Biochemist: The target is the bacterial CRISPR-associated endoribonuclease Cas2: MINNSIDIMRMIVFFDLPTITVKNKRDYVRFRKFLIKDGFDMIQWSVYCRIIAGKDSEESHFKRIKDNLPPEGSVRCLTVTEKQYASIEILVGKPKRQEIKVGGTQLLLF

The starting minibinder is: SEEETDRKIARVMEEFMREGRLPQAGFLAELLLASARERERRSGEPPSPRMRRSMARAREVLRAARRQ

The predicted pose of the binder on its target:
């Protein structure tokens, strides 16, 4: 009997946003606050992660990210299974409040 | 599928390497290696030839990222 029950996933968001101008920095803060409100936690600098339940939840979160993209830079989204994610020991650290320069308007879903 | 996800991880890892974003590439390299170990533990089967090549590359990426 093969057990293929994998329901829990993690969506990982990487962003690289400019921080040169005051506007860039405001857009950065706004995007970070959006991710936190949408249930993402910081794994490391500019890398955020959220548990999601199934494909419909993935599509919902991706759409909200798309609707909240900052005007410049890049944002990349990657979804993995919880089993794949749980094996990563360095992801257990939770550095909060450390935000440093990233930037752009390219959204990539892999 | 888990194999498709591993290919996506490897692809994004290489994109970060090309951009010089070693910390992010290193994170993905660790994720790829963890994914491979978990799948092997669960299935009892060795990684595929493609996965072995990706794992070897991930180790190179980690070495580069740790030199930062």
């Amino acid at each position: 009997m093969i057990n293929n029950s994998i329901d829990i996933m993690r969506m990982i968001v990487f962003f690289d946003l400019p921080t040169i101008t005051v506007k860039n920095k405001r857009d950065y803060v706004r995007f970070r606050k959006f991710l936190i409100k949408d249930g993402f936690d910081m794994i490391q600098w500019s890398v955020y992660c959220r548990i999601i339940a199934g494909k419909d939840s993935e599509e919902s979160h991706f759409k909200r990210i798309k609707d909240n993209l900052p005007p410049e830079g890049s944002v990349r989204c990657l979804t993995v299974t919880e089993k794949q994610y749980a094996s990563i020991e360095i992801l257990v650290g939770k550095p909060k409040r450390q935000e440093i320069k990233v930037g752009g308007t390219q959204l990539l879903l892999f | 599928s888990e194999e498709e996800t591993d290919r996506k991880i490897a692809r994004v890892m290489e994109e970060f390497m090309r951009e010089g974003r070693l910390p992010q590439a290193g994170f993905l390299a660790e994720l790829l290696l963890a994914s491979a170990r978990e799948r092997e533990r669960r299935s009892g089967e060795p990684p595929s030839p493609r996965m072995r090549r990706s794992m070897a590359r991930a180790r190179e990426v980690l070495r580069a990222a740790r030199r930062q």

Structural biologist: All structures and binding outcomes here are computed predictions, not experimental measurements.

Biochemist: What happens in the first step, with the binder replacements M17H and M51I?

Structural biologist: The pair is predicted to be tolerated, without benefit. Position 17 in helix 1 and position 51 in helix 3 make no lasting contact with Cas2 before or after, though binder F27 loses touch with target V47. The starting design remains the template, the best design so far, on which each step builds.

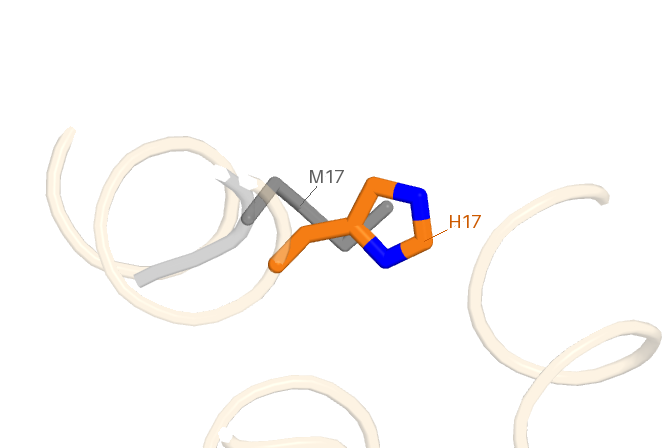
Binder replacement M17H, with the old side chain gray and the new one orange; target residues, otherwise blue, are too distant to appear. The close-ups each come from a single predicted structure, whose polar contacts are dashed; the description keeps to bonds found in a majority of the models.

Biochemist: What about A34M in helix 2?

Structural biologist: It is inferior by the score. Alanine nestles against target S87 and I88, whereas methionine finds no stable partner, and binder E15 loses target F110. The longer side chain probably fits this spot poorly, so alanine stays.

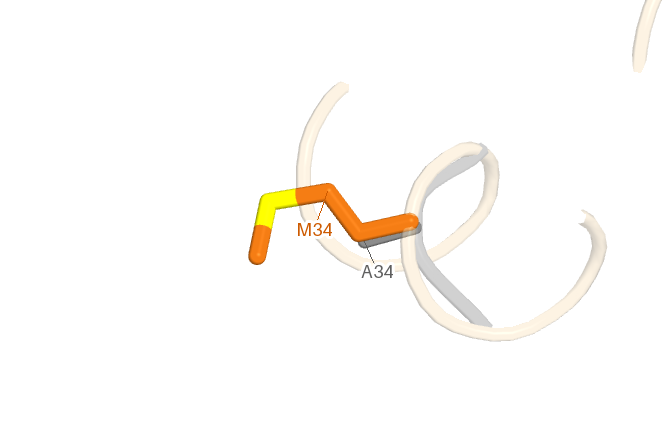
A34M, with the old binder overlaid on the new pose and no target residue near enough to show.

Biochemist: And F16L in helix 1?

Structural biologist: That is predicted to be tolerated. Leucine keeps the contact with target F14 but gives up target R76. Binder P23 and Q24 gain hydrogen bonds, while binder K8, V12 and E15 lose target F110. Gains and losses may cancel, and the template is unchanged.

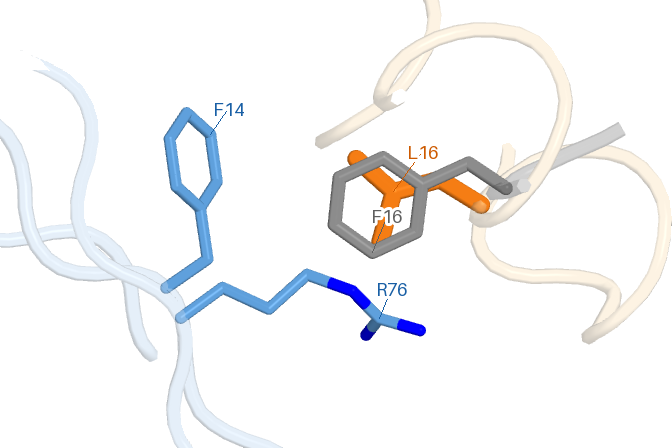
F16L beside target F14 and R76.

Biochemist: How does K8R, in the same helix, fare?

Structural biologist: It is about level by the score. Lysine lies against target F110, while arginine, also positively charged, only grazes target L78 and T79. Neither arrangement seems preferred, and lysine remains.

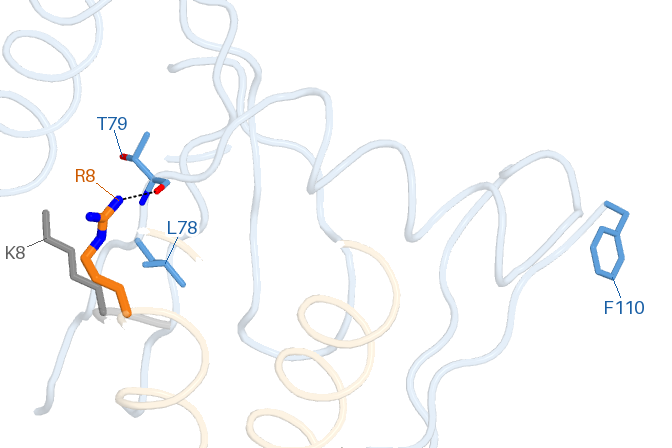
K8R with target L78, T79 and F110.

Biochemist: What does V12L do?

Structural biologist: It is predicted to improve binding. This helix 1 position switches from target F110 to target F14, and binder Q24 gains a hydrogen bond to the backbone of target W45. Leucine's extra reach toward the aromatic ring plausibly outweighs the losses: binder D6, I9 and E15 let go of target Q84, V80 and F110, respectively. V12L enters the template.

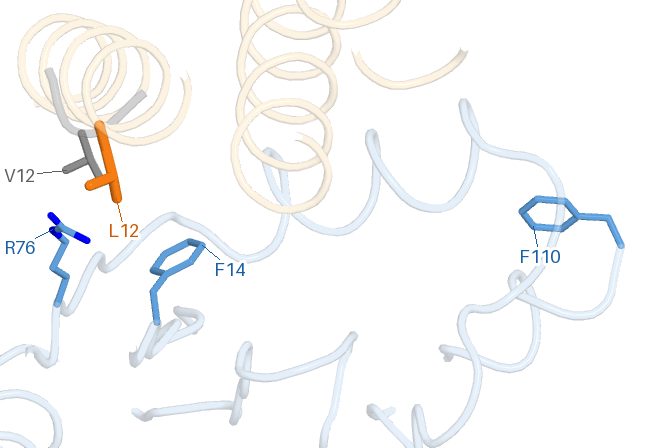
V12L with target F14, R76 and F110.

Biochemist: What comes of P23G together with M51I?

Structural biologist: The combination is superior by the score, and both carry forward. In helix 2, proline only brushes target Q44, but glycine hydrogen-bonds to it through the backbone. Binder Q24 trades its bond to target W45 for bonds to the backbone of target F15 and S46. Binder R21 loses its bond to target F15, but also escapes the like charge of target R76. Glycine's flexibility and free backbone NH may help, and binder position 51 still has no regular partner, but neither replacement is tested alone.

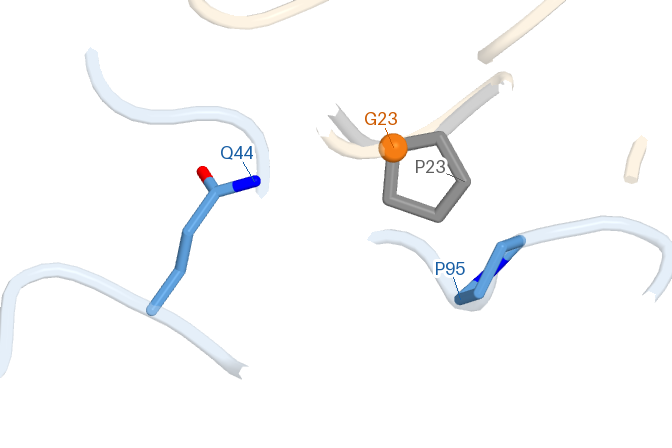
P23G near target Q44 and P95, with the old binder overlaid on the new pose.

Biochemist: And I9R in helix 1?

Structural biologist: It is predicted to be severely damaging and is dropped. Isoleucine rests against target L78, whereas with arginine the binder cannot be placed reliably. A long, charged side chain probably suits this nonpolar surface badly.

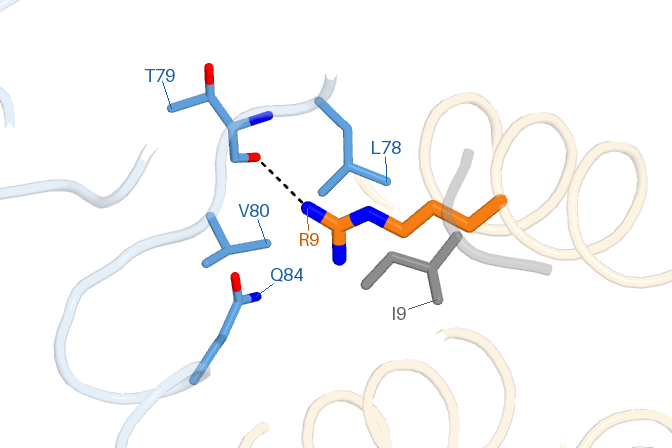
I9R with target L78, T79, V80 and Q84.

Biochemist: What about L31W in helix 2?

Structural biologist: It is far inferior by the score. Leucine contacts target V80 and I88. Tryptophan adds target I12 and L78, plus hydrogen bonds to target S87 and the Q84 backbone. But the binder moves: its I9 loses target L78, and its F27 loses target I12 and I90. The bulky ring seems to gain contacts at its neighbors' expense, so leucine stays.

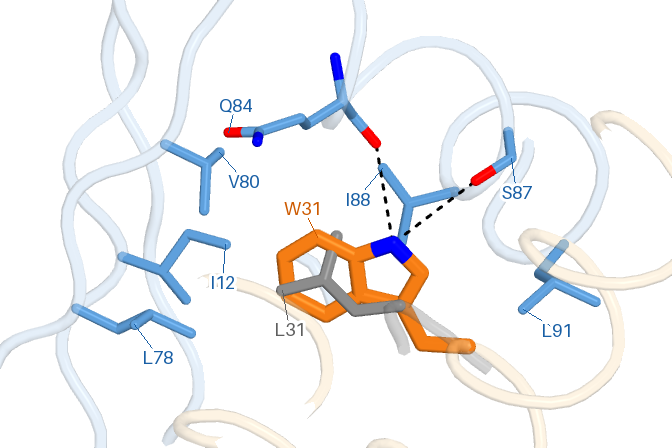
L31W among target I12, L78, V80, Q84, S87, I88 and L91.

Biochemist: How does F16Y compare with the template?

Structural biologist: It is predicted to impair binding and is not kept. Tyrosine preserves the contacts with target F14 and R76 and adds a hydrogen bond to the latter, but binder Q24 loses its bond to the target S46 backbone. Accommodating the hydroxyl may cost more than it returns.

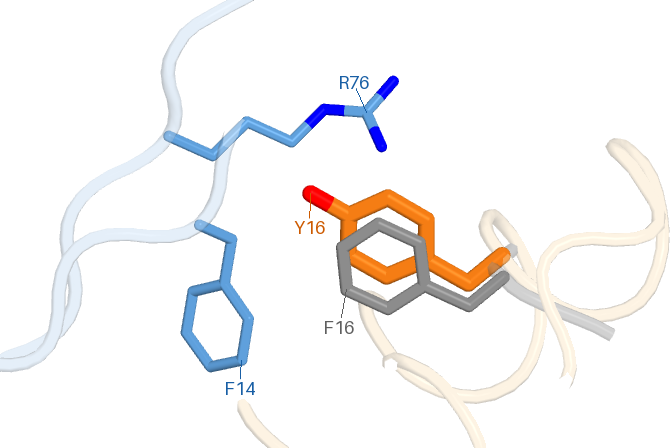
F16Y beside target F14 and R76.

Biochemist: And T5S, early in helix 1?

Structural biologist: This step is predicted to be advantageous. Threonine leans on target V80, whereas serine hydrogen-bonds to target Q84. Shedding the methyl group may let the hydroxyl turn toward that polar partner. Although binder F27 loses target I90 and binder E38 loses target K83, T5S joins the template.

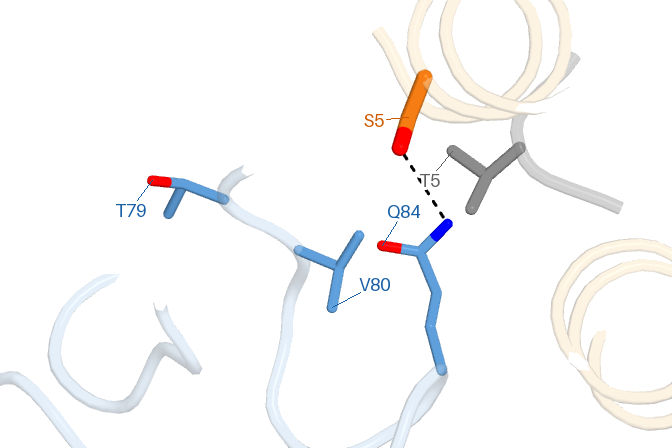
T5S with target T79, V80 and Q84.

Biochemist: What happens with L31K?

Structural biologist: It is predicted to impair binding greatly. Leucine sits against target I88, while the lysine variant has no dependable binding arrangement. Burying a charge there is probably costly, and with the tryptophan result this suggests a need for a moderately sized hydrophobic residue. Leucine is retained.

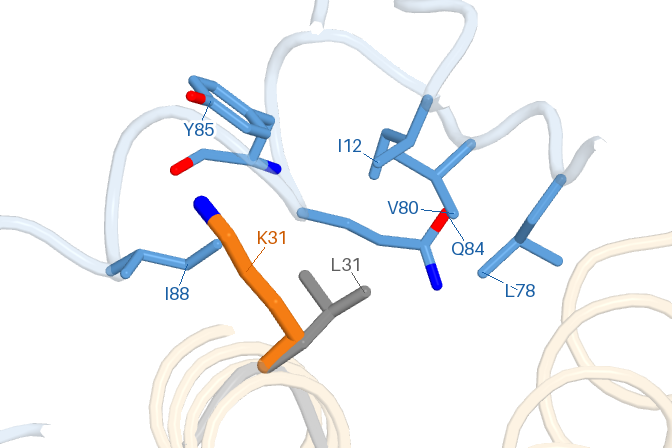
L31K overlaid on the earlier design's pose, with target I12, L78, V80, Q84, Y85 and I88.

Biochemist: What about its neighbor, with E30D?

Structural biologist: That is predicted to be tolerated, leaving the template as it is. Glutamate skims target I88, and the shorter aspartate makes fuller contact as the binder repositions. The charge is conserved, and the closer fit apparently adds little.

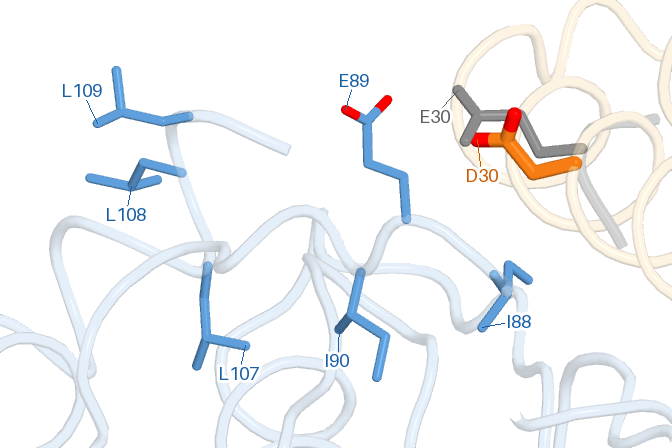
E30D with target I88, E89, I90 and L107 to L109.

Biochemist: And F16W?

Structural biologist: By the score it is far inferior, so phenylalanine stays. Tryptophan still meets target F14 and R76 and also reaches target D16, while binder R42 comes near the similarly charged target K83. Bulk and repulsion may contribute, but the contacts do not clearly explain so large a drop.

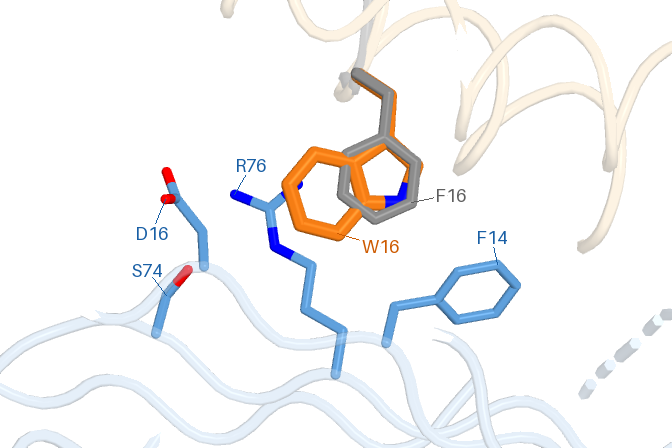
F16W with target F14, D16, S74 and R76, the old binder overlaid on the new pose.

Biochemist: What does S35A in helix 2 do?

Structural biologist: It is predicted to be damaging. Alanine still touches target Q84 but lacks serine's hydrogen bond to it, and the binder settles differently. The hydroxyl probably helps hold this helix in place, and serine is kept.

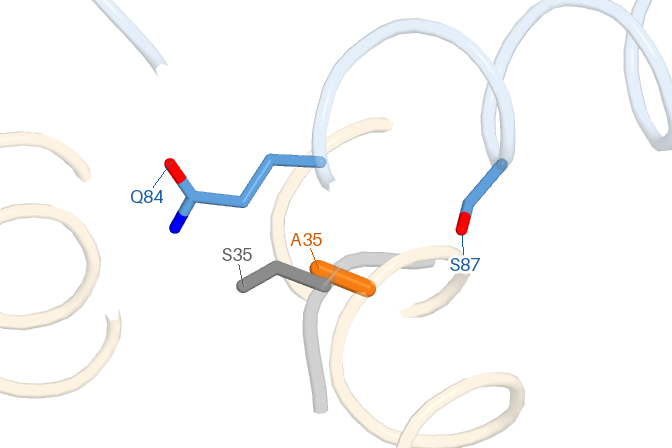
S35A beside target Q84 and S87.

Biochemist: How about F16L combined with E30Y?

Structural biologist: The pair is inferior by the score and is set aside. Tyrosine engages target I88 and E89, where glutamate only skimmed I88, but the binder moves, and leucine scarcely reaches phenylalanine's partners, target F14 and R76. F16L alone is tolerated on the starting template, but the background now differs, so neither replacement can take sole blame.

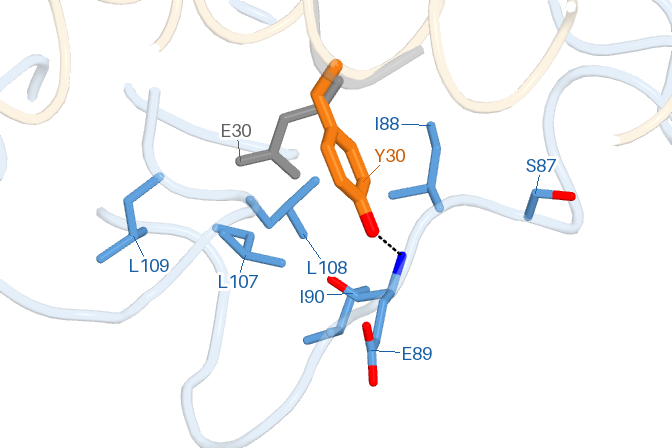
E30Y with target S87 to I90 and L107 to L109.

Biochemist: And L22D with F27K, both in helix 2?

Structural biologist: Together they are predicted to be highly damaging, and neither is kept. Phenylalanine spans target I12, F14, I43, V47 and I88, whereas lysine meets only target F14 and Q44. Binder L31 picks up target Q84. Losing that hydrophobic coverage is the likely cause, though L22D could contribute even though neither residue at that position steadily engages Cas2.

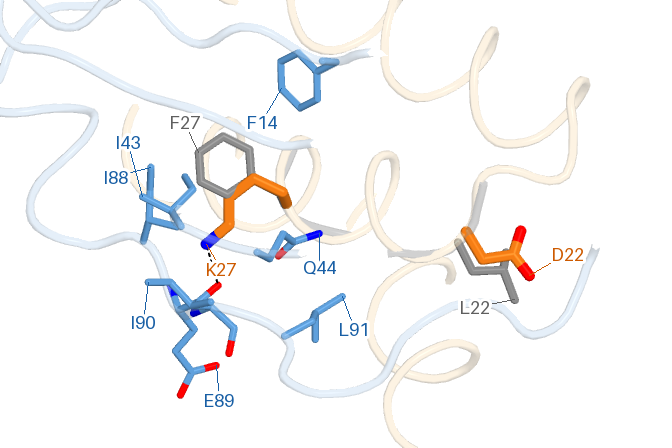
F27K and L22D with target F14, I43, Q44 and I88 to L91, the old binder overlaid on the new pose.

Biochemist: What about E19D with R66M?

Structural biologist: This step is predicted to impair binding, so the template stands. Aspartate in helix 1 keeps glutamate's salt bridge to target R76, and position 66 in helix 3 has no consistent target partner either way. The contacts leave the decline unexplained.

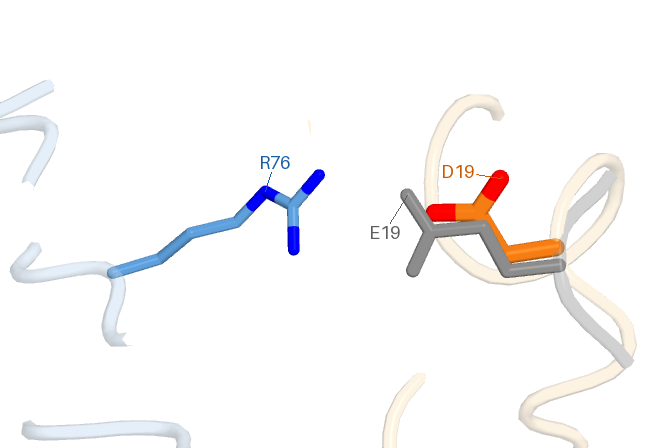
E19D beside target R76, with the old binder overlaid on the new pose.

Biochemist: Which design comes out best overall?

Structural biologist: The one carrying T5S, V12L, P23G and M51I, which is far superior to the start by the score and has a confidently predicted interface. Its sequence is: SEEESDRKIARLMEEFMREGRLGQAGFLAELLLASARERERRSGEPPSPRIRRSMARAREVLRAARRQ

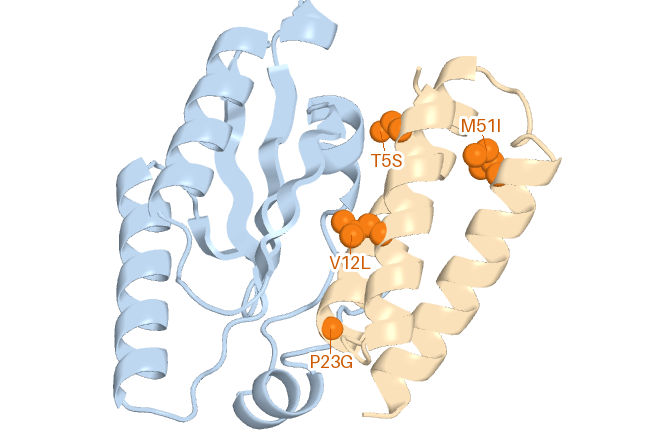
The whole final complex, with the target pale blue, the binder pale orange and side chains that differ from the start as orange spheres.

Biochemist: So what does Cas2 want from a binder?

Structural biologist: The predictions favor a closely fitted hydrophobic center. Binder L12, F16, F27 and L28 gather around target F14, with F27 covering a broad nonpolar patch, while binder L31 and A34 meet target I88. Size matters: leucine is preferred over valine at binder position 12, phenylalanine over larger rings at 16, leucine over tryptophan at 31, and alanine over methionine at 34.

Around that center, they favor serines at binder positions 5 and 35 to hydrogen-bond with target Q84. In the best model, binder G23 bonds to target Q44, binder Q24 bonds to the target backbone, and salt bridges link binder E15 and E19 to target R76 and binder R21 to target D16. The predictions argue against positive charges at binder positions 9, 31 and probably 27, and against bulky side chains that add local contacts while disturbing the surrounding fit.